Biochemist: The target is a nucleotidyltransferase domain-containing protein from Cytophagia: MTDVQAIIELAKDKLVAVYHPLAIYLFGSYAWGEPNKYSDLDFMIIVNDEDELERPESYRGYEALFGLKMATDLLINRKSDFIKRSLHRSTLHYKIYKEGIKLYGDI

The starting minibinder is: MSEAEAARLLRELFRSRGFEITEEEASRIVSALRSPGLSDREKFRRMIEALGRPEEEVYANPKLLAIFAKIHVLAEKVGIIPERSASQ

Predicted complex (target, then binder):
């Protein structure tokens, strides 16, 4: 397991503990592109429509990941919102759903 | 590195991401980042509090939260805080 892969796995475990999500996708340059030394790890976290989310939804995720050796960007969507947006080929959500790396769970 | 130099570097990091902070704001964030004995969670919260701006300004801006999440990585790289052990 590479150092980057170990960091991704650790981040995934922490995000699961925070959000109890339906799924987590890695997206962006580390999933489908050409990462460089300035690239962030990009995570899409998909939660149940009924879940209670504190505002802002990303705060507790960033809090939990603080201290990781790589920078992260977090997106949190309710399942219905993610699926609705992912039906449109021009959206980031479509690309995440088709080309993202599923780190956890299923939707 | 002195706190004044660290604060100046931190201001540049924020500015490069589209945010202007004062020298005093930067100094308070550096002090929180360098505080001994705090857990990562406590440091994260303290740095956001150290900015001292209204909660709606911070929480309405996910890009600002993302800067605070990255701050330890960037600070380590430029020498504001020491590098953590590779065995971490």
């Amino acid at each position: 397991m590479t150092d980057v892969q170990a960091i991704i796995e650790l981040a995934k475990d922490k995000l699961v503990a925070v959000y109890h999500p339906l799924a987590i996708y890695l997206f962006g340059s580390y999933a489908w592109g050409e990462p460089n030394k300035y690239s962030d790890l990009d995570f899409m976290i998909i939660v149940n429509d009924e879940d209670e989310l504190e505002r802002p939804e990303s705060y507790r995720g960033y809090e939990a990941l603080f201290g990781l050796k790589m920078a992260t960007d977090l997106l949190i969507n309710r399942k219905s919102d993610f699926i609705k947006r992912s039906l449109h080929r021009s959206t980031l959500h479509y690309k995440i759903y088709k080309e993202g790396i599923k780190l956890y769970g299923d939707i | 590195m002195s706190e004044a130099e660290a604060a100046r570097l931190l201001r540049e990091l924020f500015r490069s991401r589209g945010f202007e902070i004062t020298e005093e704001e930067a100094s308070r964030i550096v002090s929180a980042l360098r505080s001994p004995g705090l857990s990562d969670r406590e440091k994260f919260r303290r740095m956001i509090e150290a900015l001292g701006r209204p909660e709606e300004e911070v929480y309405a801006n996910p890009k600002l939260l993302a800067i605070f999440a990255k701050i330890h990585v960037l600070a380590e790289k430029v020498g504001i805080i020491p590098e953590r052990s590779a065995s971490q």

Structural biologist: All the structures and binding outcomes here are computed, not measured.

Biochemist: What does Phe68Val do to the binder?

Structural biologist: Phe68, in helix 5, only grazes target Phe66. Predicted binding is about the same, so the starting design remains the incumbent. Valine keeps that marginal contact, suggesting the ring adds little.

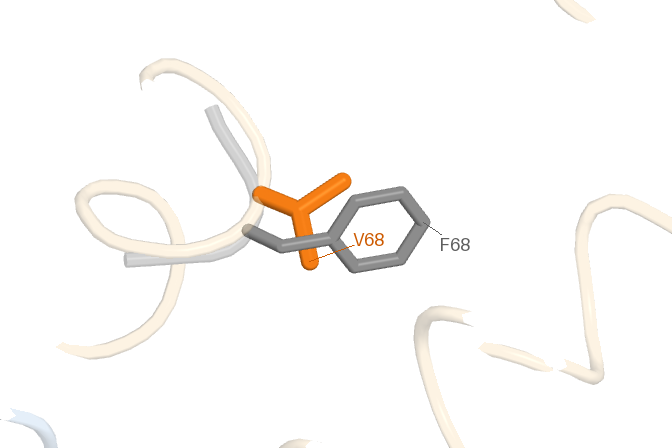
Phe68Val, with the old side chain gray and the new one orange; target residues, otherwise blue, are too distant to appear. In every panel, a dashed line is a polar contact in that particular model; some don't hold up in repeat predictions, and the text doesn't count them.

Biochemist: And Arg41Asn+Phe68Tyr?

Structural biologist: Arg41, in helix 3, forms a salt bridge with target Glu63, while Phe68 is peripheral. This candidate is a far poorer predicted binder, with no reliable placement on the target. Losing the charge pair is a plausible cause, though neither mutation is isolated.

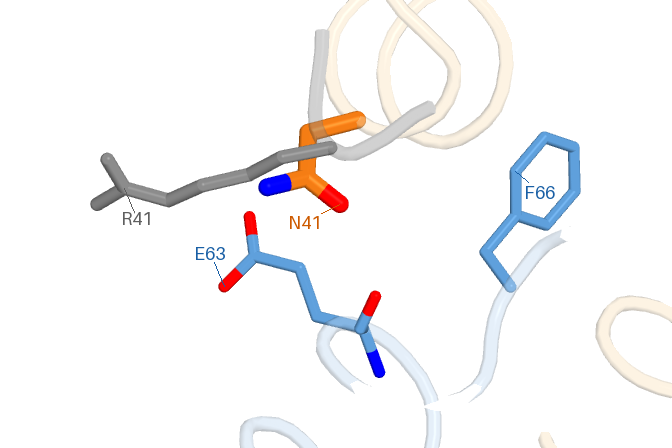
Arg41Asn beside target Glu63 and Phe66.

Biochemist: What about Leu65Ser+His72Phe?

Structural biologist: Both sit in helix 5. Leu65 lies against target Tyr59 and Tyr62; His72 touches target Phe66, Gly67 and Leu68, hydrogen-bonding to the backbone of the latter two. The pair underperforms badly in silico and yields no trustworthy pose. Serine sacrifices hydrophobic surface and phenylalanine cannot make those hydrogen bonds, so either could contribute.

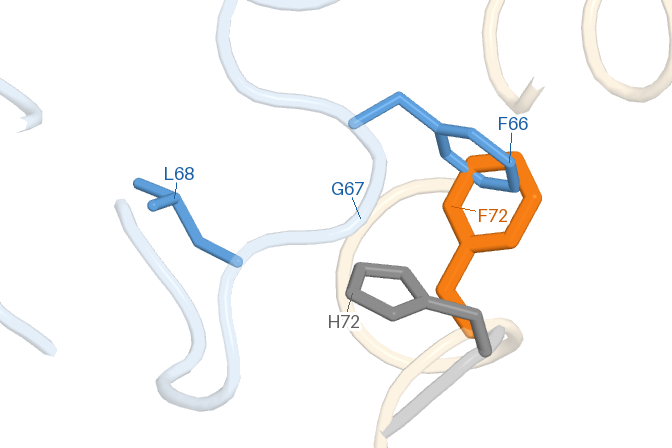
His72Phe laid onto the earlier pose, with target Phe66, Gly67 and Leu68.

Biochemist: How does His72Met fare?

Structural biologist: It replaces that same histidine, bonded to the target's loop, and is predicted to bind much more tightly, becoming the incumbent. Methionine touches only target Phe66. Elsewhere, binder Arg17 gains a salt bridge with target Asp40 and binder Val73 reaches target Ala71, while binder Phe44, Met47 and Lys70 lose contacts with target Glu63, Phe66 and Asp73, respectively. The histidine's hydrogen bonds appear dispensable; a flexible, nonpolar side chain may let the interface settle better.

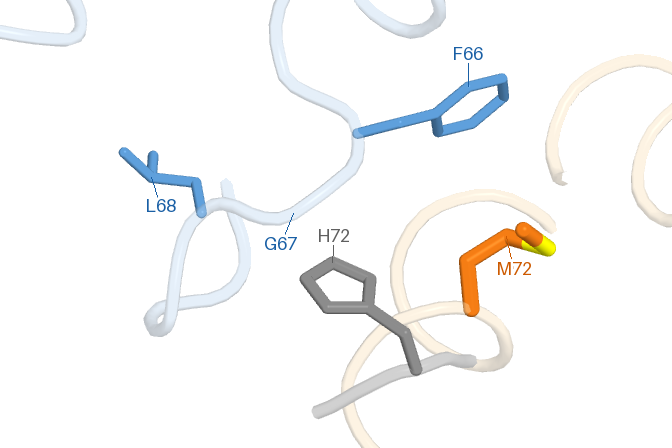
His72Met with target Phe66, Gly67 and Leu68.

Biochemist: And Arg45Lys+Tyr59Phe?

Structural biologist: Binder Arg45, in helix 3, just brushes target Tyr59. The binder's own Tyr59, in helix 4, rests against target Pro56 and Tyr59. This candidate outperforms in silico, and both mutations carry forward. The new residues keep those contacts, and binder Lys70 gains a hydrogen bond to the backbone of target Tyr38. Dropping the hydroxyl may suit a nonpolar patch, but neither mutation can claim the credit alone.

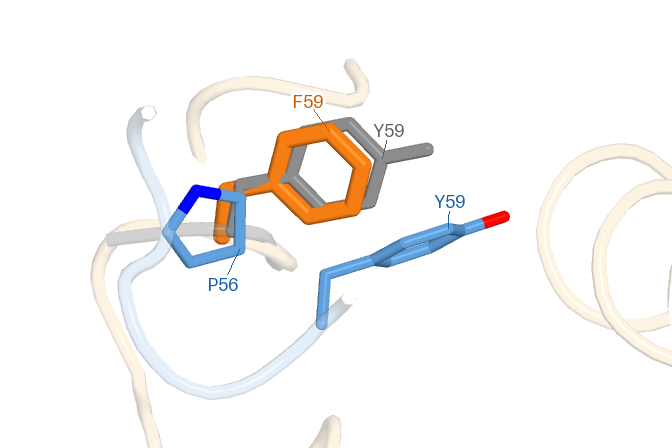
Binder Tyr59Phe with target Pro56 and Tyr59.

Biochemist: What happens with Leu65Phe+Ala69His?

Structural biologist: Leu65 now touches target Pro56, Tyr59 and Tyr62, and Ala69, a helical turn away, meets that same Tyr62. The pair is expected to hurt considerably. Phenylalanine keeps leucine's partners, and histidine adds target Ala71 and Thr72, hydrogen-bonding to the threonine. But binder Phe59 loses target Tyr59, and binder Met72 loses target Phe66. The added bulk may pry apart contacts worth more than the new ones.

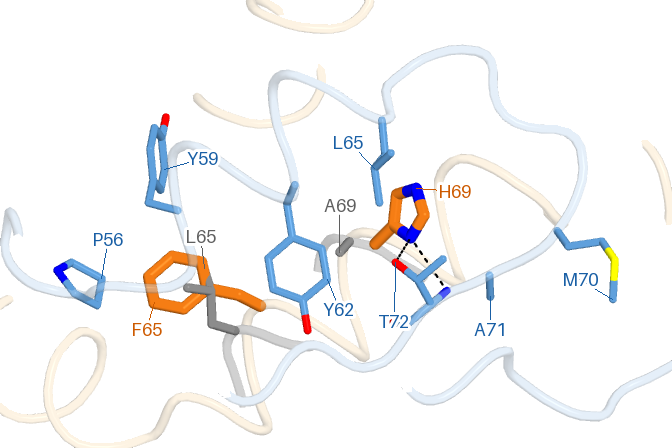
Leu65Phe+Ala69His with target residues including Pro56, Tyr59, Tyr62, Ala71 and Thr72.

Biochemist: And Ile48Asn+Ala69Leu?

Structural biologist: Ile48, in helix 3, skims target Tyr59, while Ala69 sits against target Tyr62. The candidate is predicted to bind far more weakly, and its placement is uncertain. Leucine may crowd Tyr62, or asparagine may disturb the binder's own packing.

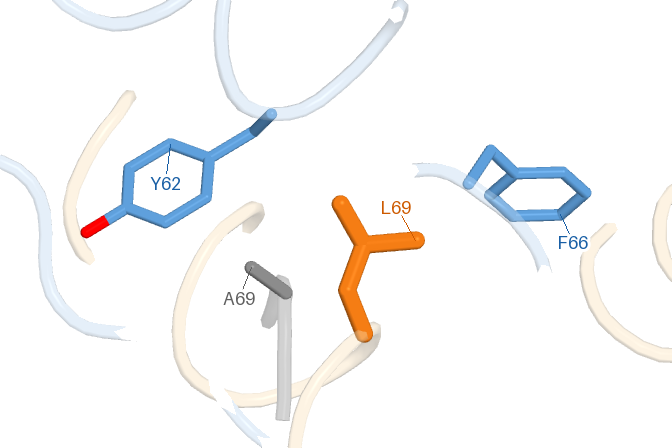
Ala69Leu near target Tyr62 and Phe66.

Biochemist: What does Phe44Tyr do?

Structural biologist: Phe44, in helix 3, contacts the target's aromatic cluster of Tyr59, Tyr62 and Phe66. Tyrosine makes a much poorer predicted binder. The Tyr62 contact disappears, perhaps because accommodating the hydroxyl shifts the ring.

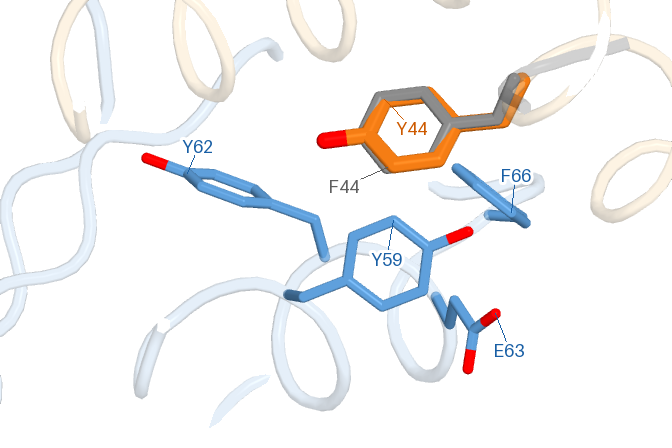
Phe44Tyr with target Tyr59, Tyr62, Glu63 and Phe66.

Biochemist: How about Phe44Leu+Ala66Val?

Structural biologist: Phe44 occupies that cluster, whereas Ala66, in helix 5, hardly reaches target Tyr62 and Asp73. Together the mutations underperform severely in silico, leaving no dependable pose. Leucine may fill the aromatic site poorly, though valine could also interfere.

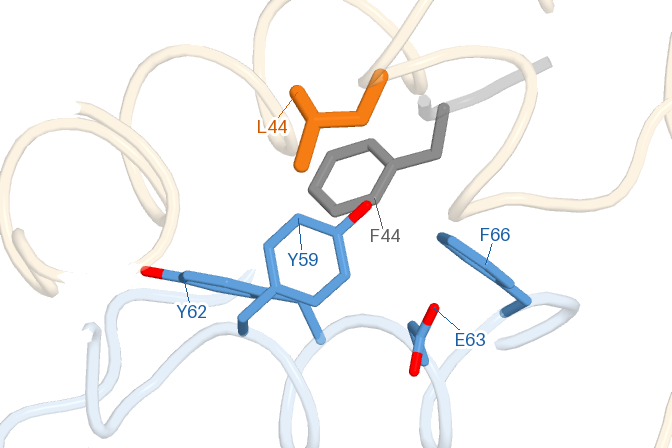
Phe44Leu laid onto the earlier pose, with target Tyr59, Tyr62, Glu63 and Phe66.

Biochemist: And Phe44Ile+Met72Leu?

Structural biologist: Both original residues touch target Phe66, with Phe44 also meeting the tyrosines. Predicted binding is far weaker, and no convincing complex emerges. Branched side chains may fit poorly here, but this pair cannot separate their effects.

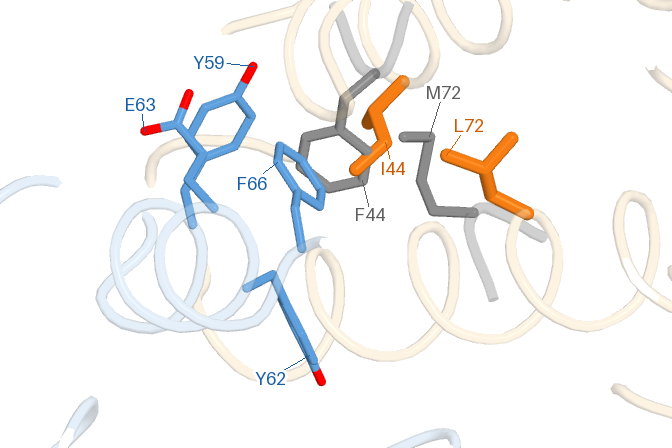
Phe44Ile+Met72Leu laid onto the earlier pose, with target Tyr59, Tyr62, Glu63 and Phe66.

Biochemist: What about Phe44Ile alone?

Structural biologist: Replacing just the ring in that cluster is also expected to hurt greatly, again without a reliable pose. Isoleucine probably cannot reproduce its broad, flat surface. That could account for the previous result, leaving Met72Leu unresolved.

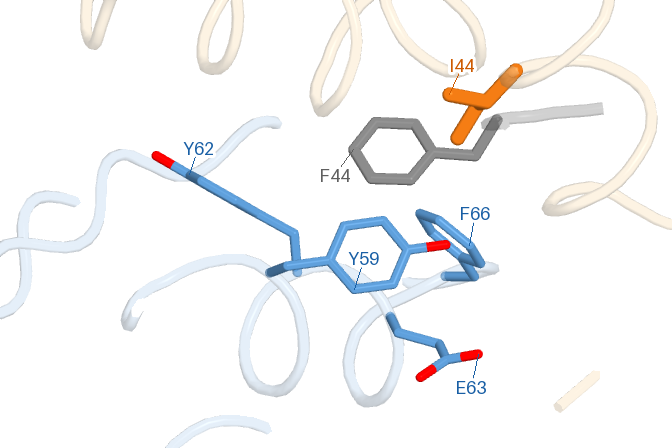
Phe44Ile with target Tyr59, Tyr62, Glu63 and Phe66.

Biochemist: And Asp40Trp in the binder?

Structural biologist: This helix 3 aspartate lies against target Phe66. The candidate is a far poorer predicted binder. It docks differently, with tryptophan touching target Glu54 and Tyr59, which suggests the large ring does not suit the original arrangement.

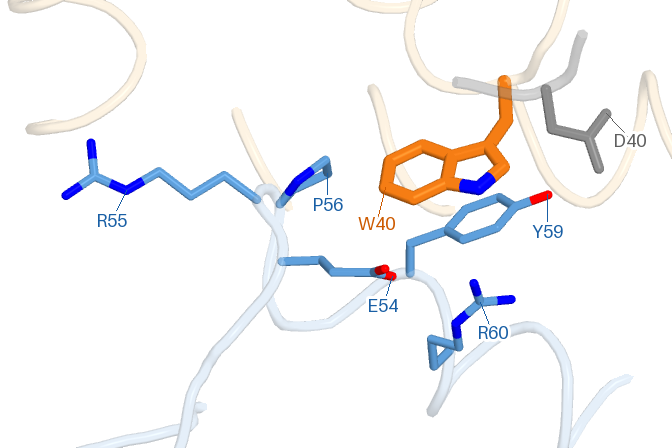
Asp40Trp, with the old binder laid onto the new pose, near target Glu54, Arg55, Pro56, Tyr59 and Arg60.

Biochemist: How does Phe44Tyr+Ala69Gly fare?

Structural biologist: Phe44 and Ala69 share target Tyr62 as a partner. The pair underperforms markedly in silico. Tyrosine again loses that contact, glycine scarcely makes it, and binder Lys70 loses its hydrogen bond to target Tyr38. Making room apparently does not rescue the tyrosine, and glycine may also loosen the helix.

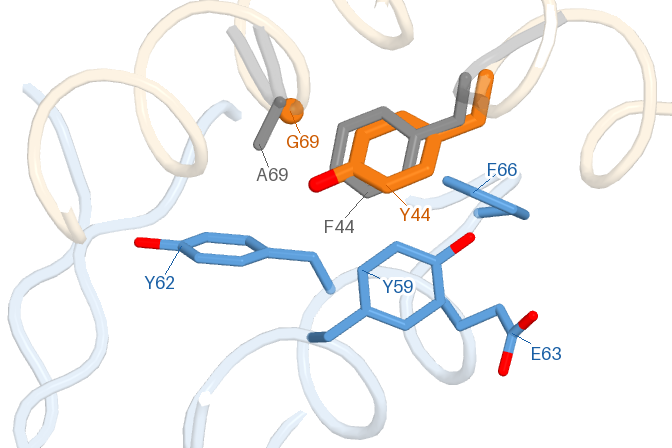
Phe44Tyr+Ala69Gly with target Tyr59, Tyr62, Glu63 and Phe66.

Biochemist: What about Ala69Val?

Structural biologist: Alanine's methyl group rests on target Tyr62. With valine, the design is predicted to bind much more weakly and cannot be placed with confidence. Space there seems tight, consistent with the candidates carrying histidine or leucine.

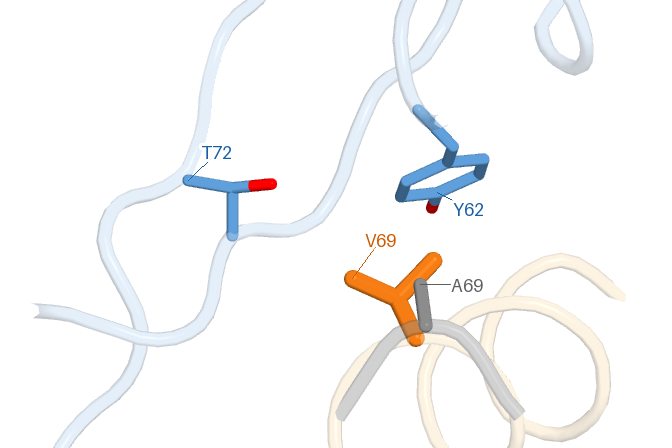
Ala69Val near target Tyr62 and Thr72.

Biochemist: And Leu65Ser+Met72Phe?

Structural biologist: Leu65 covers target Pro56, Tyr59 and Tyr62, and Met72 meets target Phe66. This combination is expected to hurt substantially and gives no credible pose. Lost hydrophobic contact is a reasonable suspect, but these replacements only ever appear together.

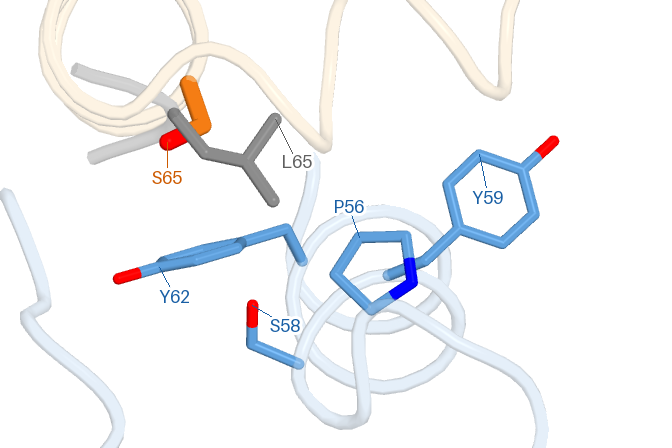
Leu65Ser with target Pro56, Ser58, Tyr59 and Tyr62.

Biochemist: What does Val73Ile do?

Structural biologist: Val73, in helix 5, touches target Met70 and Ala71. Isoleucine gives a poorer predicted binder, though the drop is less severe. It adds target Leu68, and binder Phe44 regains target Glu63, but binder Lys70 and Lys77 lose hydrogen bonds to the backbone of target Tyr38 and Lys69. The extra carbon may nudge the helix out of position.

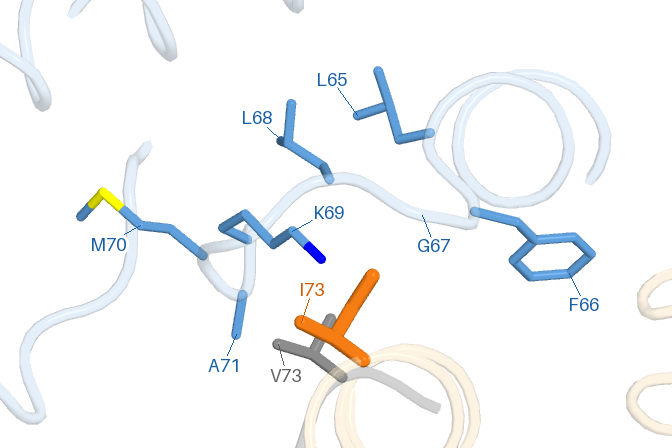
Val73Ile with target residues including Leu68, Lys69, Met70 and Ala71.

Biochemist: Which design comes out best overall?

Structural biologist: Arg45Lys+Tyr59Phe+His72Met is a far better predicted binder than the start, with a confidently modelled interface: MSEAEAARLLRELFRSRGFEITEEEASRIVSALRSPGLSDREKFKRMIEALGRPEEEVFANPKLLAIFAKIMVLAEKVGIIPERSASQ

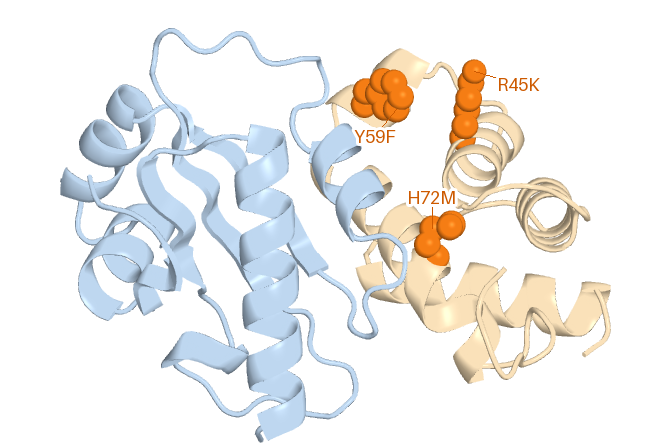
The final complex, with the target pale blue, the binder pale orange and side chains that differ from the start as orange spheres.

Biochemist: So what does this target want from a binder?

Structural biologist: The predictions favor closely fitted nonpolar side chains over target Pro56, Tyr59, Tyr62 and Phe66. On the binder, that means phenylalanine at 44, small alanine at 69 and flexible methionine at 72, supported by Phe59 and Leu65, with Val73 against the neighboring target loop. Around that patch, the favored design uses positive side chains: binder Arg41 pairs with target Glu63, binder Arg17 and Lys70 pair with target Asp40, and binder Lys70 and Lys77 hydrogen-bond to the target backbone.

The predictions argue against adding a hydroxyl or removing the ring at binder position 44, enlarging 69 or 73, and putting tryptophan at 40. Keeping binder Arg41 and Leu65 also looks prudent, although that evidence comes only from paired mutations.